The target is an archaeal acylphosphatase: MILCKLIASGRVQGVNYRWFVRRQAVALGIRGYVKNLPDGTVEIVAEAESAEVMQKFKAAIARKAKDWGPLSASGGKGPLSVGQKVGPQVETLQTVHEAENKAPAYSSFEIAR

The starting antibody Fv, numbered sequentially along each chain: VH: QVQLVQSGAEVKKPGSSVKVSCKASGGNFRDYRISWVRQAPGQGLEWMGWITPYYDYANYAQKFQGRVIITADESSNTAYMELNSLKSEDTAVYYCAKDFDLGGSYDEDDDDGPIDIWGQGTMVTVSS VL: DIVLTQTPLSLPVSLGDQASISCRSSQSLLLSDGYNRLHWYLQKPGQSPKLLIYKASNRASGVPDRFSGSGSGTDFTLKISRVEAEDLGVYFCSQDYETPKITFGAGTKLELK

Structure prediction before any mutation:
Amino acid sequence: MILCKLIASGRVQGVNYRWFVRRQAVALGIRGYVKNLPDGTVEIVAEAESAEVMQKFKAAIARKAKDWGPLSASGGKGPLSVGQKVGPQVETLQTVHEAENKAPAYSSFEIAR
Amino acid sequence: QVQLVQSGAEVKKPGSSVKVSCKASGGNFRDYRISWVRQAPGQGLEWMGWITPYYDYANYAQKFQGRVIITADESSNTAYMELNSLKSEDTAVYYCAKDFDLGGSYDEDDDDGPIDIWGQGTMVTVSS
Amino acid sequence: DIVLTQTPLSLPVSLGDQASISCRSSQSLLLSDGYNRLHWYLQKPGQSPKLLIYKASNRASGVPDRFSGSGSGTDFTLKISRVEAEDLGVYFCSQDYETPKITFGAGTKLELK
Repeated sequence: MILCKLIASGRVQGVNYRWFVRRQAVALGIRGYVKNLPDGTVEIVAEAESAEVMQKFKAAIARKAKDWGPLSASGGKGPLSVGQKVGPQVETLQTVHEAENKAPAYSSFEIAR
Repeated sequence: QVQLVQSGAEVKKPGSSVKVSCKASGGNFRDYRISWVRQAPGQGLEWMGWITPYYDYANYAQKFQGRVIITADESSNTAYMELNSLKSEDTAVYYCAKDFDLGGSYDEDDDDGPIDIWGQGTMVTVSS
Repeated sequence: DIVLTQTPLSLPVSLGDQASISCRSSQSLLLSDGYNRLHWYLQKPGQSPKLLIYKASNRASGVPDRFSGSGSGTDFTLKISRVEAEDLGVYFCSQDYETPKITFGAGTKLELK
């Protein structure tokens, strides 16, 4: 297991970014949590089976708002609807800690409060 | 309305391999997560693994790690499960099922499963 | 790994009876969002499983209101208020709390006396 602590900066709070992160984590079989920090950044702790999976996850959650729009462009569901402002835009995604664990530390991927 | 249609029944000898197909229609295959679940005669359900075509990445149950290969072909909207080194205890109905969708909105009401659409099943019989 | 224990394994009934099926998890299935990741399926003879109840208590589309789910954490119950012939078959509970694993209970066969 590979464990990373990540800090996402940019337009990442109040724009459903934590729900997007969880969806990507669950899709890739990643455990851990995502949490809003008081300084306006988002903390992500991710536990992945391999470095390859971790890289897929990092790439997915570092997307700019423009890249996220096409998920719904053909399907009739937009990331924005009446009453929504703007989607997430990650300016930086920093790996602040990385470790290799023998046993899983988490059993699920949660949105922490 | 999503539908999953599987390939037909197969009879195999011990030591051989089987590859079952699962064709999706009625949605965006790239965004689905397709699980494979098997059921031996008169027995319960056993999850084997899944694939997310968007990531081209599969997760496997530990029991099947090294014997099962799950793949997806976006050009034909088809997922595949290949089980190698077949034994008589691999005799089962093999199901594909959609259990997750990347293509929804990103909020607390998003579509994060569970398994809700099942294929019709593929009987695989392993006998000498 | 999470173990789901269903009881009873066989439930003989007469048509019109109430039926109650238990699923007990080896650990809590409650996520921080307030949802239990416990689901119920019915498999009729010769058919694929069908989703009845998701997230402990929500009826899937087209499921009659005689089916209800309850419970939280580790203990869950499926109830059928008046058993009809179409309700006969095997009932499975399932969890997708644990990432990436999905597990099923052993099943409860609802059958005529």

The structures and binding effects described here are presumably reasonable guesses, but all are computed and none is measured.

## Trial 1: VH Asp107

Swapping VH aspartate 107 to asparagine, in CDR-H3, leaves predicted affinity about the same. The aspartate only grazes the target's Asn16 and Trp19, and the asparagine grazes just Trp19, so the charge seems to contribute little. The starting design remains the current lead.

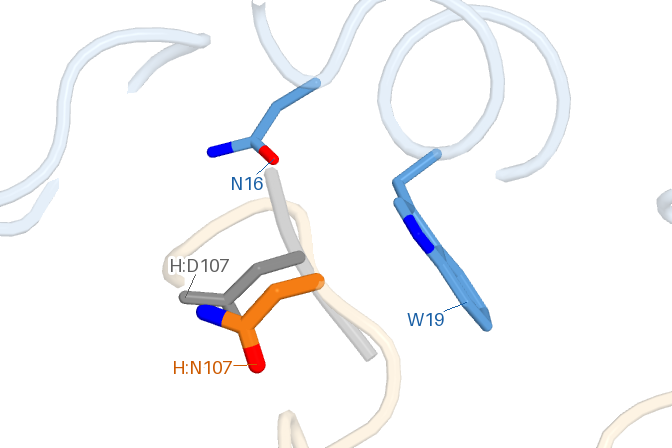
VH aspartate 107 to asparagine near target Asn16 and Trp19, with the old side chain gray, the new one orange and target residues blue. Here and below, any dashes link polar atoms that lie close in one sampled model; the text goes by what most predictions agree on, which may be fewer bonds.

## Trial 2: VH Arg33

With VH arginine 33 to isoleucine, in CDR-H1, association is predicted to be less favorable than for the current lead. The arginine hydrogen-bonds to the backbone of Val26 on a target helix. Isoleucine cannot do that and packs against neighboring Ala27 instead.

The pose shifts too. VH Trp50 and Thr52 gain packing, and VH Asp99 forms a salt bridge with target Arg23. But VH Phe100 leaves target Val26 and Ala27, and VH Leu102 also leaves Ala27. The arginine probably helps hold the helix in position, and it stays.

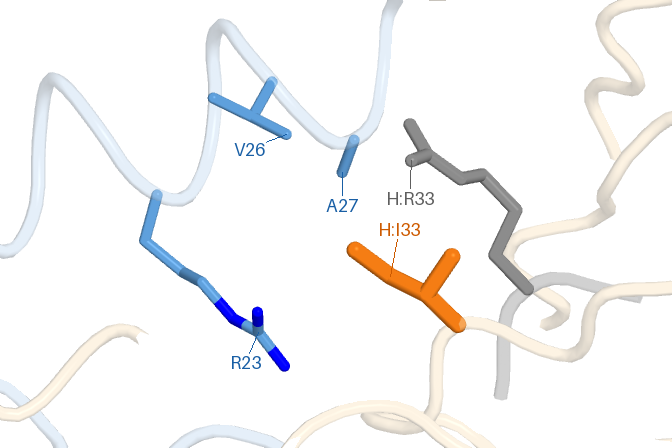
VH arginine 33 to isoleucine, with target Arg23, Val26 and Ala27.

## Trial 3: VH Asp111

After swapping VH aspartate 111 to glutamine, in CDR-H3, predicted engagement holds steady. A faint contact with target Arg23 becomes a hydrogen bond through the binder's backbone, which needs no particular side chain. The current lead is unchanged.

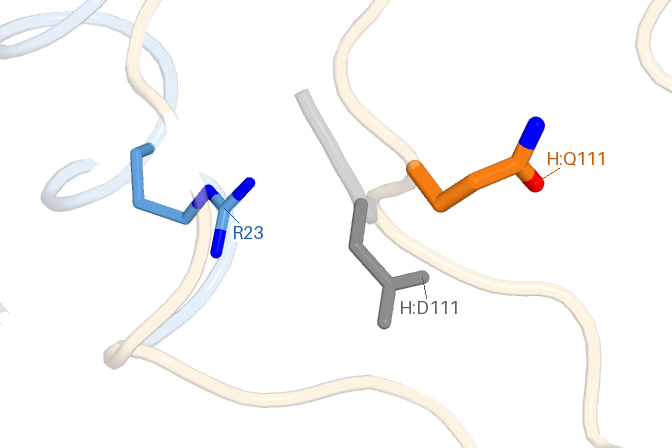
VH aspartate 111 to glutamine, with target Arg23.

## Trial 4: VH Asp110

My prediction is that VH aspartate 110 to glutamate leaves binding essentially unchanged. The aspartate skims target Arg23, whereas the longer glutamate reaches Lys77 in a target loop, packing against it and forming a salt bridge. VH Trp50 also picks up target Ala27. Water may compete too well for the new charge pair to pay off, and the swap is dropped.

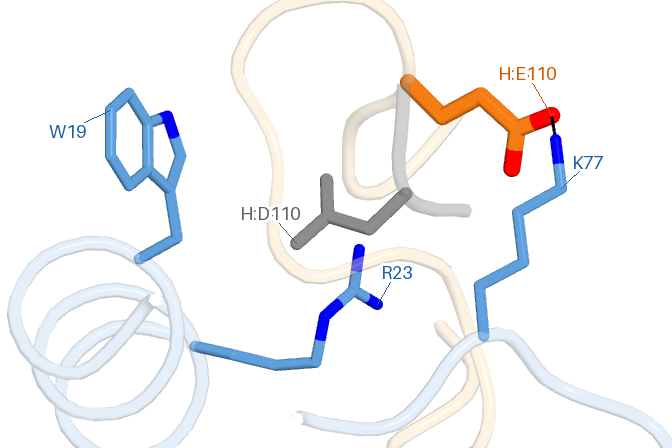
VH aspartate 110 to glutamate, with target Trp19, Arg23 and Lys77.

## Trial 5: VL Thr99

If VL threonine 99 to leucine is tested, it is expected to come out ahead of the current lead. This CDR-L3 position hydrogen-bonds through its backbone to the target's Arg31 and Ser107, and both bonds survive.

What changes is the packing: threonine lies against target Gly29 and Arg31, while leucine lies against Val26, Gly29 and Ser108. The larger, nonpolar side chain plausibly fills the space between helix and loop better. This variant becomes the current lead.

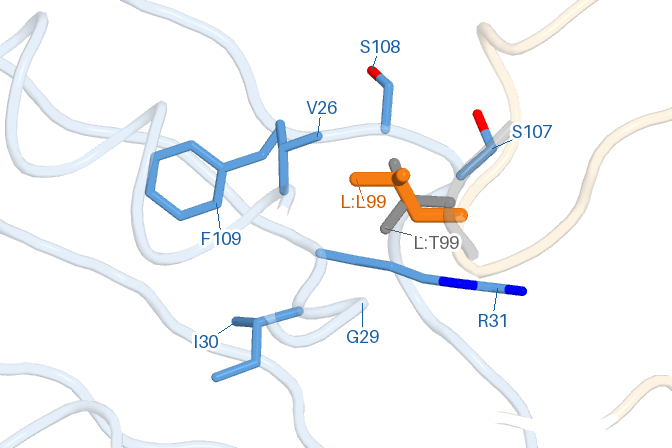
VL threonine 99 to leucine, with target Val26, Gly29, Arg31, Ser107 and Ser108.

## Trial 6: VH Gly103

Swapping VH glycine 103 to tyrosine sharply lowers predicted affinity. The glycine, in CDR-H3, shares a backbone-to-backbone hydrogen bond with target Lys77. With tyrosine, no reliable binding arrangement emerges. Such a close approach may leave no room for a ring, so glycine stays.

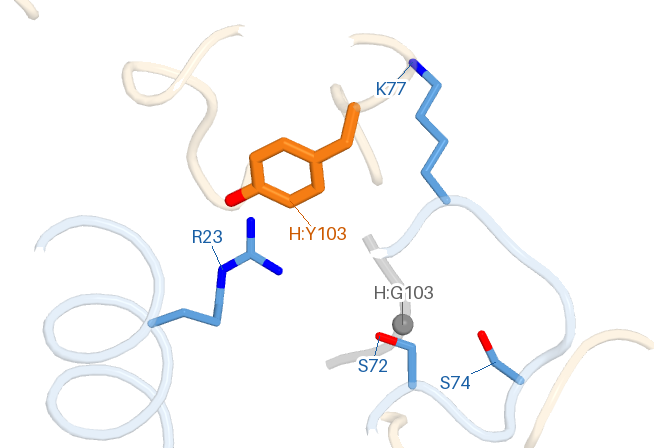
VH glycine 103 to tyrosine, laid onto the earlier design's pose, with target Arg23, Ser72, Ser74 and Lys77.

## Trial 7: VH Gly104

For the binder carrying VH glycine 104 to asparagine, predicted association is far less favorable than for the current lead. The glycine only brushes target Arg23, Lys77 and Gly78, yet the variant cannot be placed on the target with confidence. Those light contacts do not explain the loss; perhaps the loop needs backbone angles that glycine adopts most easily. The swap is discarded.

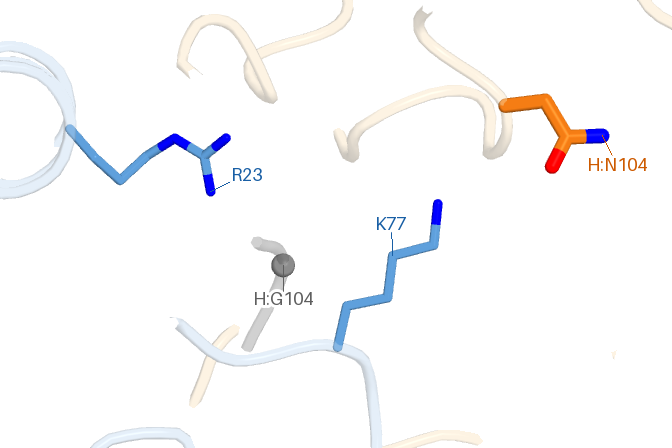
VH glycine 104 to asparagine, laid onto the earlier design's pose, with target Arg23 and Lys77.

## Trial 8: VH Tyr57

With VH tyrosine 57 to valine, in CDR-H2, engagement is expected to stay about level. The tyrosine rests on target Leu28, Glu49, Glu52, Val53 and Lys56, and hydrogen-bonds to Glu49. Valine gives up the glutamates but keeps the rest, suggesting that the nonpolar packing is the useful part. Meanwhile, VL Leu99 trades target Gly29 for Phe109. The current lead keeps its tyrosine.

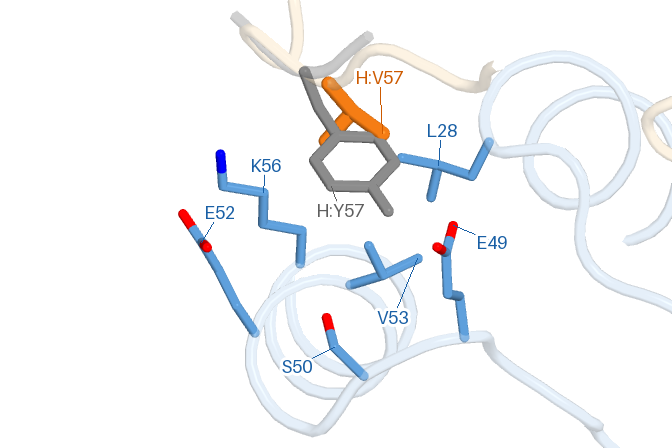
VH tyrosine 57 to valine, with target Leu28, Glu49, Glu52, Val53 and Lys56.

## Trial 9: VH Asp107

I expect VH aspartate 107 to serine to make little difference to binding. Both residues sit at the fringe of target Asn16 and Trp19. Together with the asparagine variant, this suggests that any of these small polar side chains will do. Aspartate stays.

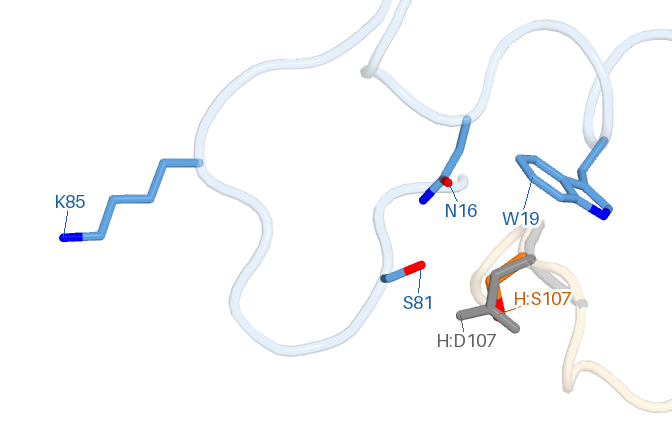
VH aspartate 107 to serine, with target Asn16, Trp19, Ser81 and Lys85.

## Trial 10: VH Asp31

Put to the test, VH aspartate 31 to asparagine is predicted to fall far behind the current lead. Neither residue at this CDR-H1 position makes lasting contact with the target. Elsewhere, VH Tyr106 loses target Pro79 and VL Leu99 loses target Gly29, while the backbone of VH Asp111 gains a hydrogen bond to target Arg23. These changes do not readily explain so large a drop. The swap is left behind.

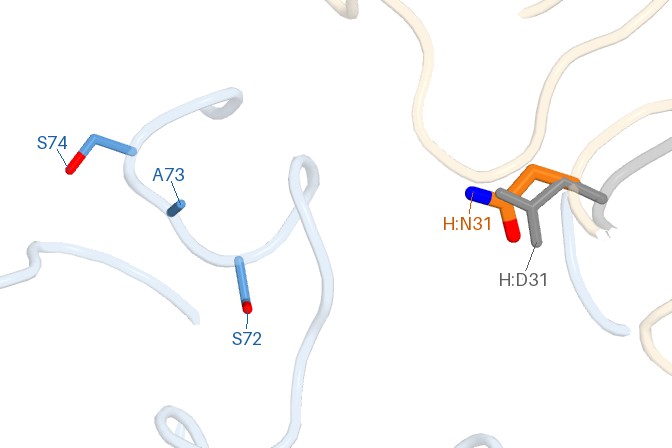
VH aspartate 31 to asparagine, with target Ser72, Ala73 and Ser74.

## Trial 11: VH Phe100

Swapping VH phenylalanine 100 to leucine, in CDR-H3, cuts predicted affinity steeply. The ring lies across Arg23, Val26 and Ala27 on the target helix, and the leucine variant has no dependable modelled position. Leucine is also hydrophobic, so the ring's size and flat shape probably matter. Phenylalanine is retained.

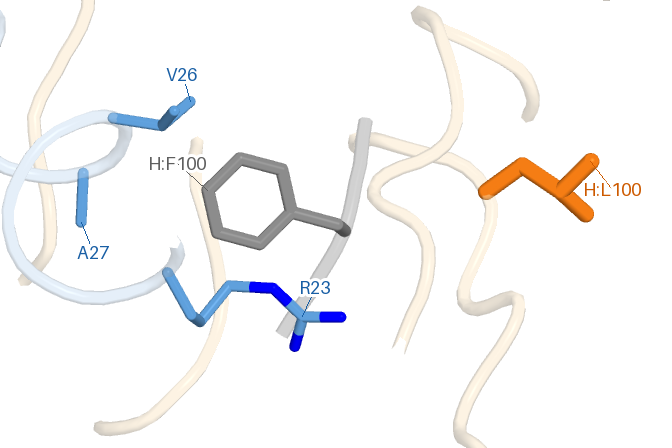
VH phenylalanine 100 to leucine, laid onto the earlier design's pose, with target Arg23, Val26 and Ala27.

## Trial 12: VH Tyr55

With VH tyrosine 55 to phenylalanine, in CDR-H2, predicted association is on par with the current lead. Removing the hydroxyl costs a hydrogen bond to target Gln24, and packing on Lys56 goes too. The ring still covers target Ala27, Leu28 and Ala60, and the backbone still bonds to Lys56. The hydroxyl looks dispensable, though the current lead does not change.

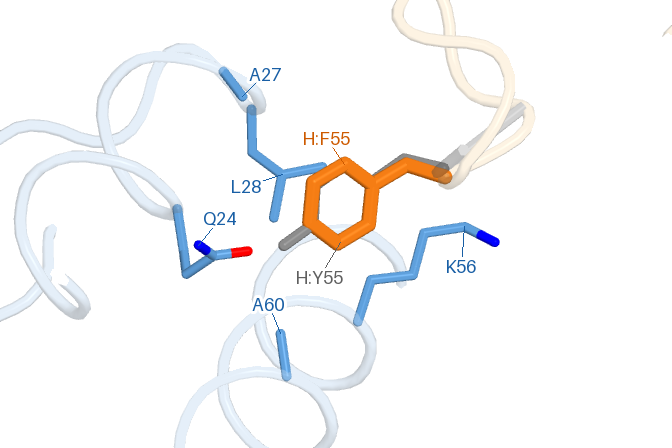
VH tyrosine 55 to phenylalanine, with target Gln24, Ala27, Leu28, Lys56 and Ala60.

## Trial 13: VL Tyr97

After swapping VL tyrosine 97 to valine, in CDR-L3, computed engagement remains steady. The tyrosine packs against target Ser108, while the shorter valine hardly reaches Ser107 and Ser108. A ring on this polar loop apparently adds little. The swap is not carried forward.

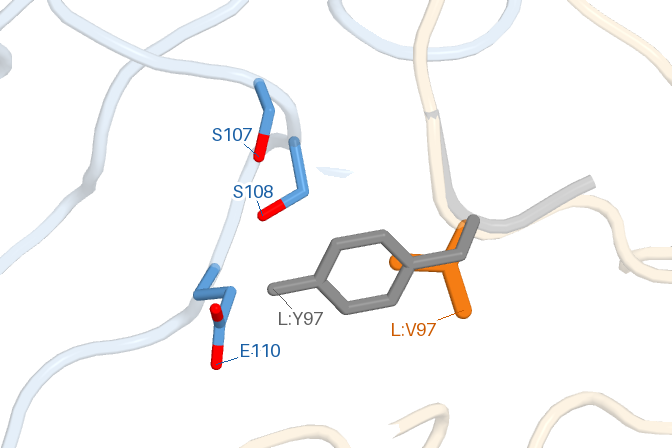
VL tyrosine 97 to valine, with target Ser107, Ser108 and Glu110.

## Trial 14: VH Thr52

My prediction is that VH threonine 52 to alanine, in CDR-H2, strengthens binding. In the current lead the threonine only grazes target Ala27, as does its replacement, so the direct contact does not explain the gain.

The changes are nearby. VH Arg33 gains a hydrogen bond to the backbone of target Ala27, VH Trp50 packs on target Leu28, and VH Asn59 hydrogen-bonds to target Glu49. In exchange, VH Tyr55 loses its packing on target Ala27, and VH Leu102 its packing on target Arg23. A smaller side chain may let its neighbors settle closer. This variant becomes the current lead.

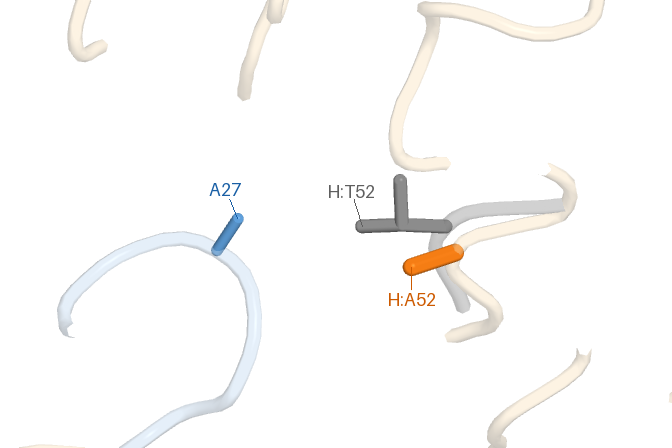
VH threonine 52 to alanine, with target Ala27.

## Trial 15: VH Tyr55

Tested on the new lead, VH tyrosine 55 to phenylalanine is expected to come out level. Again the hydrogen bond to target Gln24 and the packing on Lys56 disappear, while packing on Leu28 and Ala60 and the backbone bond to Lys56 remain. The hydroxyl seems optional in both backgrounds, and the current lead stands.

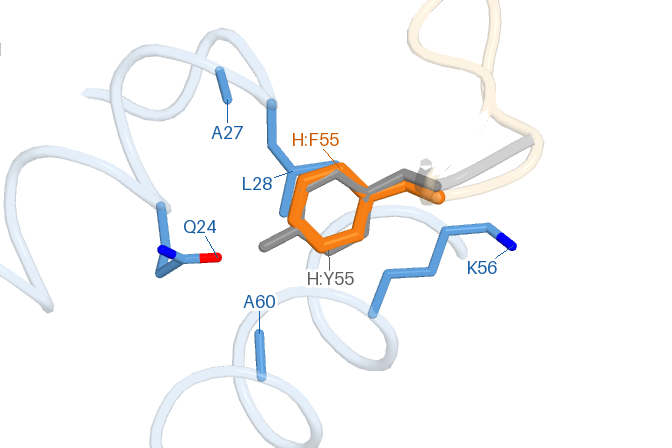
VH tyrosine 55 to phenylalanine, with target Gln24, Ala27, Leu28, Lys56 and Ala60.

## What the target wants

The best design overall carries VL threonine 99 to leucine and VH threonine 52 to alanine. Its interface is modelled with confidence, and it is predicted to bind better than the starting design.

Its sequence: VH: QVQLVQSGAEVKKPGSSVKVSCKASGGNFRDYRISWVRQAPGQGLEWMGWIAPYYDYANYAQKFQGRVIITADESSNTAYMELNSLKSEDTAVYYCAKDFDLGGSYDEDDDDGPIDIWGQGTMVTVSS VL: DIVLTQTPLSLPVSLGDQASISCRSSQSLLLSDGYNRLHWYLQKPGQSPKLLIYKASNRASGVPDRFSGSGSGTDFTLKISRVEAEDLGVYFCSQDYELPKITFGAGTKLELK

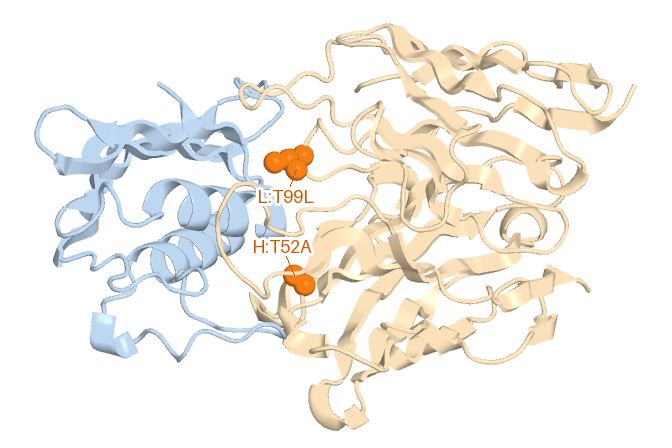
The whole final complex, with the target pale blue, the binder pale orange and side chains that differ from the start as orange spheres.

The predictions favor a close fit around the target helix bearing Arg23, Val26, Ala27 and Leu28. That means an aromatic ring at VH 100, arginine at VH 33 to bond with the helix backbone, and a small residue at VH 52. At VL 99 they favor leucine's nonpolar bulk, with its backbone bonds to target Arg31 and Ser107 intact.

The edges look more forgiving. VH 55 takes either ring tried, VH 57 and VL 97 accept valine, and the polar swaps at VH 107, 110 and 111 change little, even when they add a salt bridge or hydrogen bond. Other modelled contacts go untested, including VH Tyr106 on target Trp19 and Phe20, VH Asp112 with target Arg22, and VL Ser32 with target Glu110.

The predictions argue against shrinking VH Phe100, making VH Arg33 nonpolar, adding bulk at VH Gly103 or Gly104, and neutralizing VH Asp31. Those last two positions show that a residue can matter while making little or no contact with the target.